Mutating a nanobody against a Thelazia callipaeda nuclear receptor domain-containing protein

Target sequence: MVKKLCKICKRKATGRHYGVESCEACKCFFRRVAKSRVKYYCQNGGSCKIDLDKRSSCQACRFNLCIDAGMTFLRK

Starting nanobody (the binder), numbered sequentially like the target: QVQLQESGGGLVQAGGSLRLSCAASERIARDYILGWFRQGPGKEREFAAAINWATGSTYYADSVKGRFTISRDNDKNTVYLQMNSLKPDDTAVYYCAAVSVLRIEDPDDPSQWDYWGQGTQVTVSS

This is the structural model for those sequences.
Amino acid sequence: MVKKLCKICKRKATGRHYGVESCEACKCFFRRVAKSRVKYYCQNGGSCKIDLDKRSSCQACRFNLCIDAGMTFLRK
Amino acid sequence: QVQLQESGGGLVQAGGSLRLSCAASERIARDYILGWFRQGPGKEREFAAAINWATGSTYYADSVKGRFTISRDNDKNTVYLQMNSLKPDDTAVYYCAAVSVLRIEDPDDPSQWDYWGQGTQVTVSS
């Protein structure tokens, strides 16, 4: 079977979440950011690579990748 | 505070075209959707079109599909509405609006949009 990859972090996708083929971790991350309204700031120029297998966790860049991949709460 | 300023309204004959512009006073954040609503005489404000700022994805009301095109220019911090094949029924005040994708589920619902322009009149004569 061909396995689909998360558009944000490239781990195994579990389905479409908020309109984007993504993994559970990125699904939960996007929902948490929206619920908390916490703003994240990148301290390294805004182009951090996101690798959840490594503890490389620039949350601002991860959020921007979610947005750039098209995550929204729109029902259509 | 983000301020939205529409321009480009006016009088045009049926079958004609107009292009509306909406300039934002500050750089538009990546997570925003911008759109256009319109309010005809004696009618409620209704959704016309929207564009996701980050992705460029577009959404249209059925009444304008194929005739109107929404677009954006990131460098000019501006959204456009190209209106072709105009009909008298398109006569309305057109409003630019904006909201974060984190706060909106139904673009048709004007109460979900946070920022609004002052409006520009479009009049289509027969």

All structures and binding changes here came from computer prediction, and none was measured.

1. The first candidate carried p.Asp31Ser, p.Tyr59Val and p.Asp108Phe. In the starting design, the initial reference, Asp31 lay against target Phe63 and Ile67, Tyr59 against target Leu74, and Asp108 formed a salt bridge with target Lys76. Predicted binding was greatly reduced. The binder could not be placed reliably, and no single mutation could be blamed.

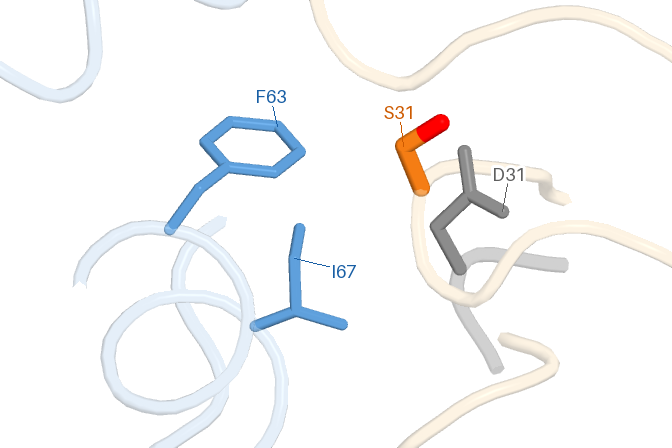
Binder p.Asp31Ser beside target Phe63 and Ile67, with the old side chain gray, the new one orange and target residues blue. Here and below, any dashes link polar atoms that lie close in one sampled model; a bond that most other predictions lack is treated as absent in the text.

2. Next came p.Ile33Ala in CDR1 and p.Ser57Arg in CDR2. Ile33 had touched target Leu74, while Ser57 had no stable partner. Computed binding went down, and the pose became uncertain. Alanine may have been too short to cover Leu74, although the arginine could also have contributed.

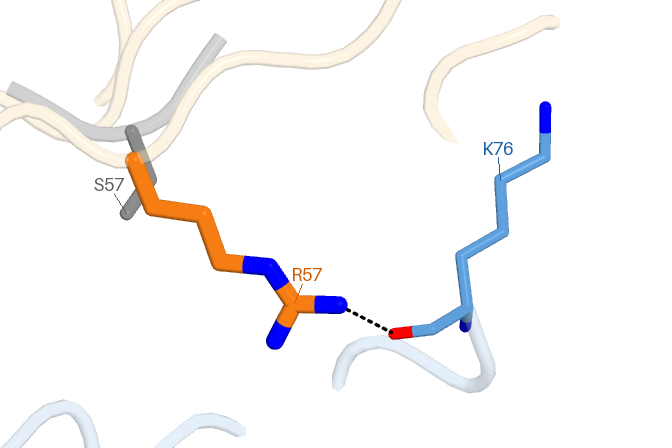
Binder p.Ser57Arg with target Lys76.

3. This candidate paired p.Ser57Thr, at a position without lasting contact, with p.Arg103Tyr in CDR3, where the arginine sat near the like-charged target Arg37. Predicted binding was essentially unchanged, so the reference stayed. Thr57 found no partner, and Tyr103 rested against Arg37. Removing the apparent repulsion brought no evident gain.

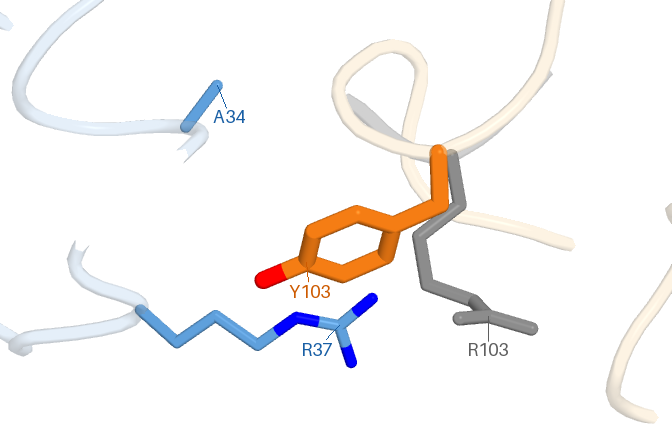
Binder p.Arg103Tyr near target Ala34 and Arg37.

4. Mutations p.Ile33Val, p.Tyr59Asp and p.Pro107Met replaced residues from all three CDRs that met target Leu74. The predicted effect was negative, with no dependable pose. A shorter side chain, a new charge and the loss of proline's rigidity could each have disturbed this hydrophobic cluster.

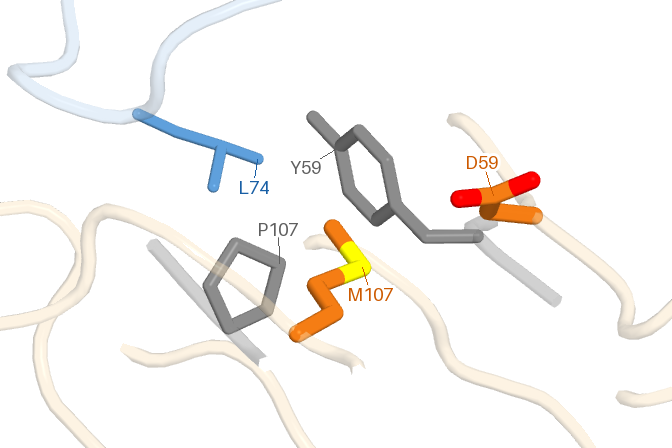
Binder p.Pro107Met and p.Tyr59Asp around target Leu74.

5. Here p.Leu34Met, p.Ser57Gln and p.Asp108Arg were combined. Of the old residues, only Asp108 steadily engaged the target, through its salt bridge to Lys76. Predicted affinity increased, and this candidate became the reference. None of the new side chains made a persistent contact, so the contacts left the gain unexplained, but the salt bridge appeared dispensable.

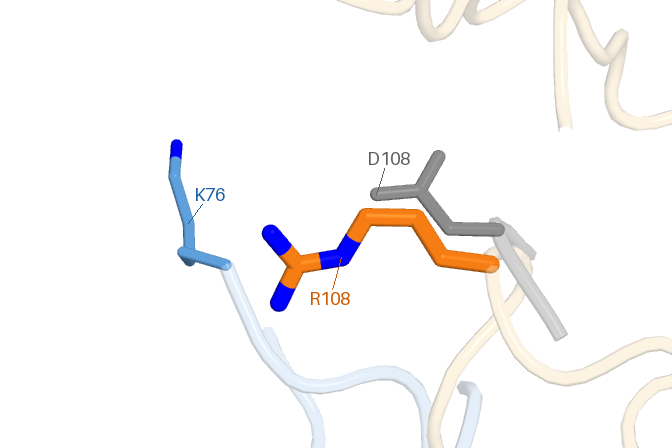
Binder p.Asp108Arg with target Lys76.

6. Three consecutive CDR3 residues changed through p.Leu102Met, p.Arg103Tyr and p.Ile104Lys. On the target, Leu102 had contacted Phe30, Ala34 and Phe63, Arg103 had lain against Arg37, and Ile104 against Leu74. The set was predicted to be very harmful and gave no trustworthy pose. Since Tyr103 had been tolerated earlier, suspicion fell on the methionine or, especially, the charged lysine beside Leu74.

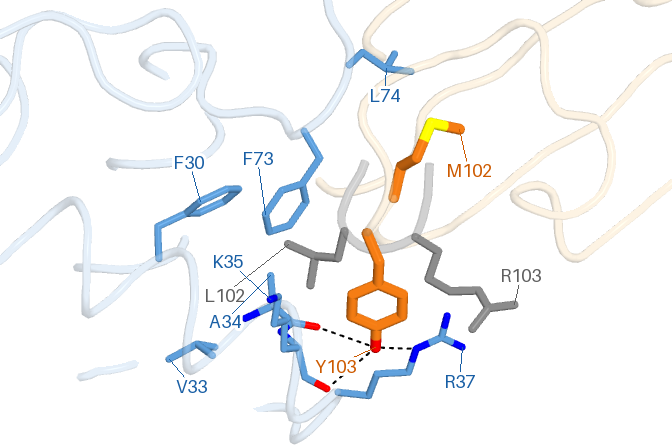
Binder p.Leu102Met and p.Arg103Tyr among target residues including Phe30, Ala34 and Arg37.

7. The following candidate contained p.Asp31Glu, p.Tyr59Trp and p.Pro107Thr. Asp31 had met target Phe63 and Ile67, and the other two had met target Leu74. Together they were predicted to be harmless, though not adopted. Glu31 kept only Ile67, while Trp59 and Thr107 both reached Leu74. Preserving the acid and the nonpolar packing probably sufficed.

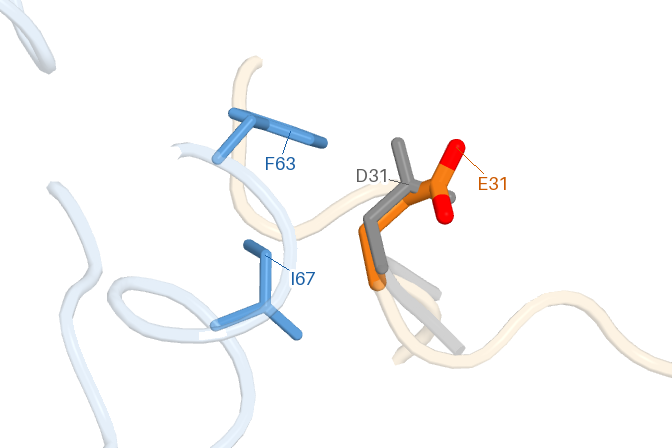
Binder p.Asp31Glu beside target Phe63 and Ile67.

8. On its own, p.Leu102Gly removed the CDR3 side chain that lay against target Phe30, Ala34 and Phe63. Computed binding went up, making this the new reference. Gly102 only grazed target Ala34, Lys35 and Phe73, but neighboring Val101 gained contact with target Ile67. A smaller, more flexible residue may have let the loop settle better, outweighing the lost hydrophobic packing.

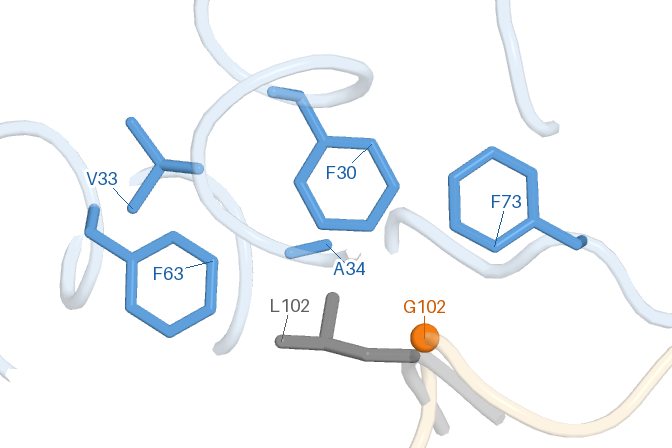
Binder p.Leu102Gly near target Phe30, Ala34 and Phe63.

9. Another single mutation, p.Tyr59Ile, replaced the CDR2 aromatic ring resting on target Leu74. Predicted affinity stayed about level, and the reference kept its tyrosine. Ile59 made only slight contact with Leu74, suggesting that the ring was not essential.

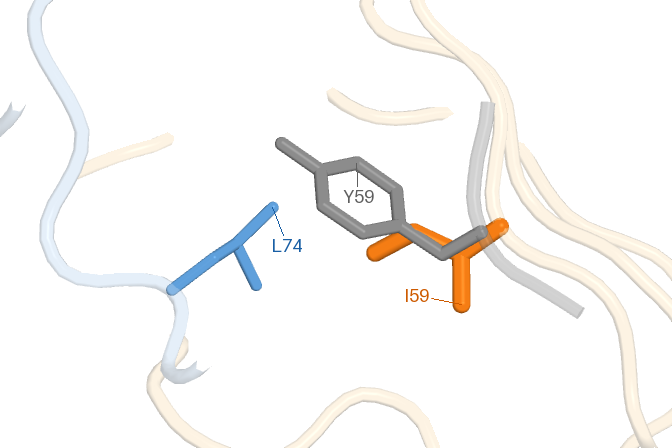
Binder p.Tyr59Ile beside target Leu74.

10. Then p.Asn52Asp, p.Gln57Arg and p.Gly102Leu were introduced. Asn52 had brushed target Thr72, Gln57 had no regular partner, and Gly102 had skimmed target Ala34, Lys35 and Phe73. Predicted affinity decreased sharply. Neither Asp52 nor Arg57 held a contact. Leu102 regained its former partners, while Val101 lost target Ile67 and Thr72. This fitted the idea that leucine displaced its neighbor, though the new charges may have added to the damage.

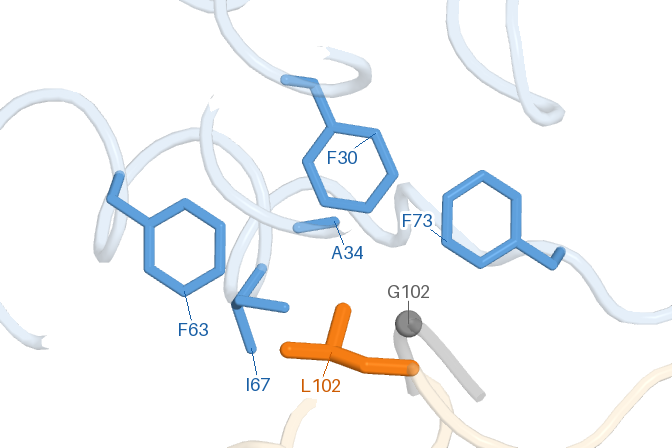
Binder p.Gly102Leu near target Phe30, Phe63 and Ile67.

11. This candidate combined p.Arg30Leu, p.Ile33Phe and p.Tyr59Pro. Arg30 in CDR1 had lain along target Asn64, Ile67 and Asp68, forming a salt bridge with the last, while Ile33 and Tyr59 touched target Leu74. The predicted effect was strongly negative, and no reliable complex emerged. The lost charge pair, crowding by phenylalanine and backbone distortion by proline were all plausible causes.

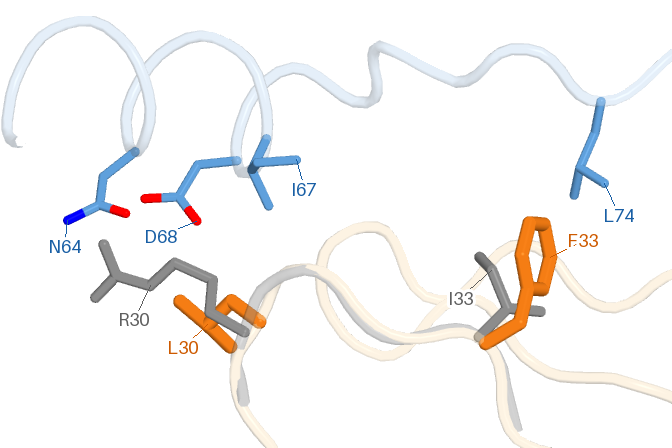
Binder p.Arg30Leu and p.Ile33Phe, overlaid on the earlier design's pose, with target Asn64, Ile67, Asp68 and Leu74.

12. The lone mutation p.Ile33Glu put an acid where isoleucine had contacted target Leu74. Computed binding went down steeply, leaving the pose unresolved. Burying a carboxylate against leucine costs hydration without supplying a partner, which likely explained the loss.

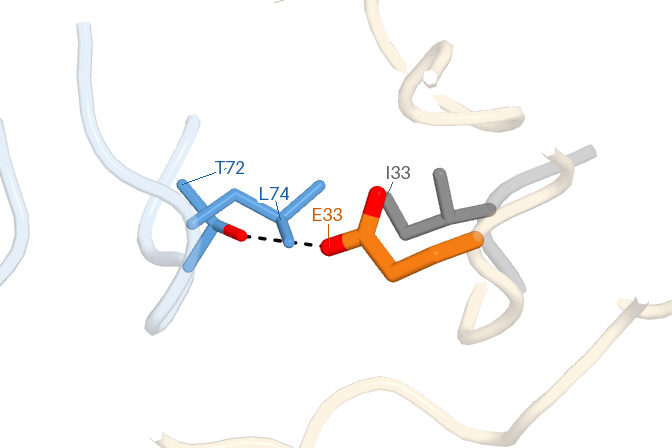
Binder p.Ile33Glu near target Thr72 and Leu74.

13. In CDR2, p.Ala54Val, p.Thr55Gln and p.Tyr59Lys came together. On the target, Ala54 had met Ile67, Thr55 had lightly touched Ile67, Asp68 and Gly70, and Tyr59 had met Leu74. Predicted binding was much reduced, without a credible pose. Larger residues may not have fitted at 54 and 55, or lysine may have suited Leu74 poorly.

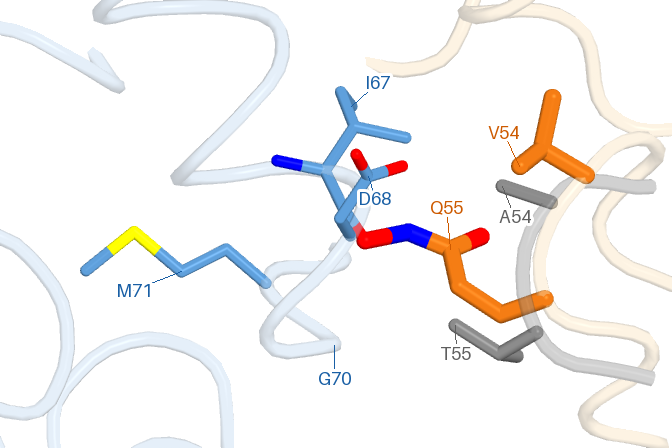
Binder p.Thr55Gln and p.Ala54Val near target Ile67, Asp68, Gly70 and Met71.

14. The next pair was p.Asp31Leu and p.Thr55Asn. In this reference, Asp31 formed a salt bridge with target Lys39 besides touching Phe63 and Ile67, and Thr55 grazed target Ile67, Asp68 and Gly70. The pair was predicted to be very harmful, and the binder's placement was doubtful. Losing the acid was a possible cause, consistent with glutamate being tolerated, but Asn55 could not be excluded.

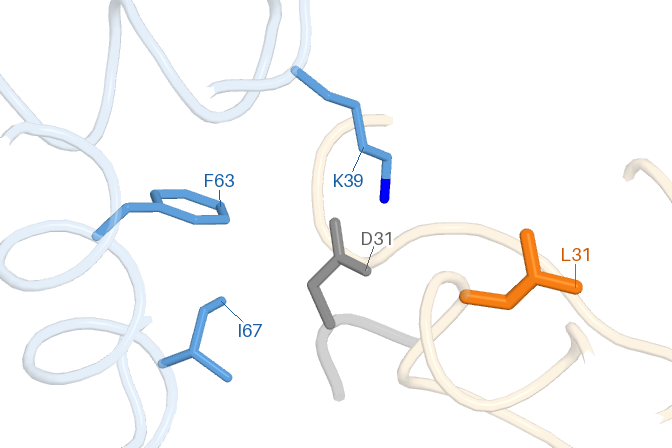
Binder p.Asp31Leu, overlaid on the earlier design's pose, with target Lys39, Phe63 and Ile67.

15. With p.Arg30Glu and p.Pro107Trp, the salt-bridge partner of target Asp68 and a proline against target Leu74 were replaced. Predicted affinity decreased markedly, with no convincing pose. Glutamate would be expected to repel Asp68, and tryptophan may have been too bulky where threonine had fitted.

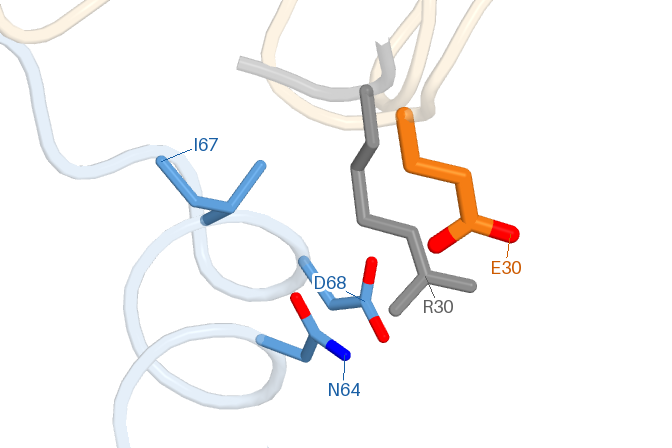
Binder p.Arg30Glu near target Asn64, Ile67 and Asp68.

16. Mutations p.Asn52Thr and p.Tyr59Ile changed CDR2, where Asn52 had brushed target Thr72 and Tyr59 had rested on target Leu74. Predicted binding was improved, and both were kept. Thr52 lightly touched Thr72 and Leu74, and Ile59 packed against Leu74. Binder Thr55 gained contact with target Asp68, Gln57 hydrogen-bonded to the backbone of target Gly70, and Ala54 lost target Ile67. Because Ile59 alone had been neutral, Thr52 probably shifted the loop favorably, by itself or together with Ile59.

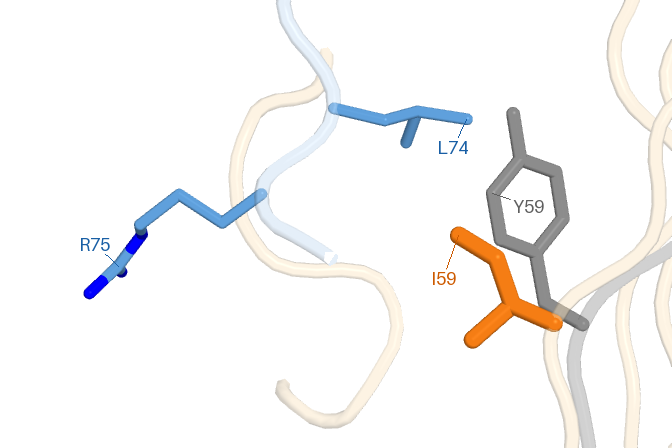
Binder p.Tyr59Ile beside target Leu74 and Arg75.

Candidate 16 was the best overall, with a confidently modelled interface and predicted binding far above the start. It carried p.Leu34Met, p.Asn52Thr, p.Ser57Gln, p.Tyr59Ile, p.Leu102Gly and p.Asp108Arg.

Final sequence: QVQLQESGGGLVQAGGSLRLSCAASERIARDYIMGWFRQGPGKEREFAAAITWATGQTIYADSVKGRFTISRDNDKNTVYLQMNSLKPDDTAVYYCAAVSVGRIEDPRDPSQWDYWGQGTQVTVSS

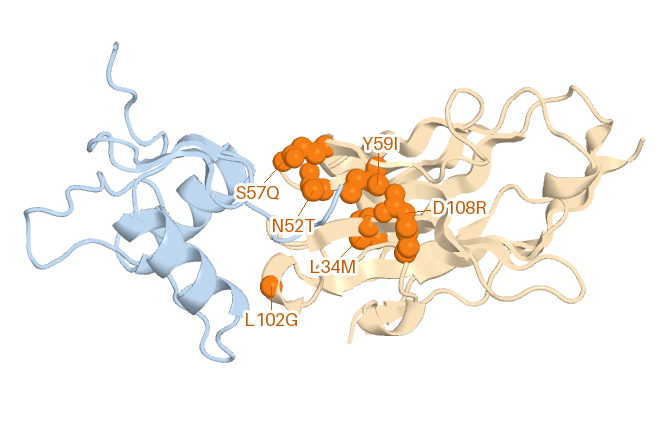
The whole final complex, with the target pale blue, the binder pale orange and side chains differing from the start as orange spheres.

The predictions favored a largely nonpolar cluster around target Leu74, made of binder Ile33, Ile59, Ile104 and Pro107. Position 59 accepted tyrosine, tryptophan or isoleucine, and 107 accepted threonine. Every candidate that put a charge into this cluster or replaced Ile33 had lower predicted binding, although only Glu33 was tested alone.

Along the target helix bearing Phe63, Ile67 and Asp68, the predictions favored binder Arg30 for its salt bridge and an acid at 31. In CDR2, they favored threonine at 52, compact residues at 54 and 55, and Gln57 reaching the target backbone. In CDR3, they favored Gly102, whose backbone finally hydrogen-bonded to target Lys35, beside Val101 packed against target Phe30, Ile67 and Thr72. Binder Glu105, never varied, touched target Phe73 and shared a backbone hydrogen bond with target Arg75. The changes the predictions advised against were charge beside target Leu74, bulk at binder position 102 and, less certainly, loss of the CDR1 charges.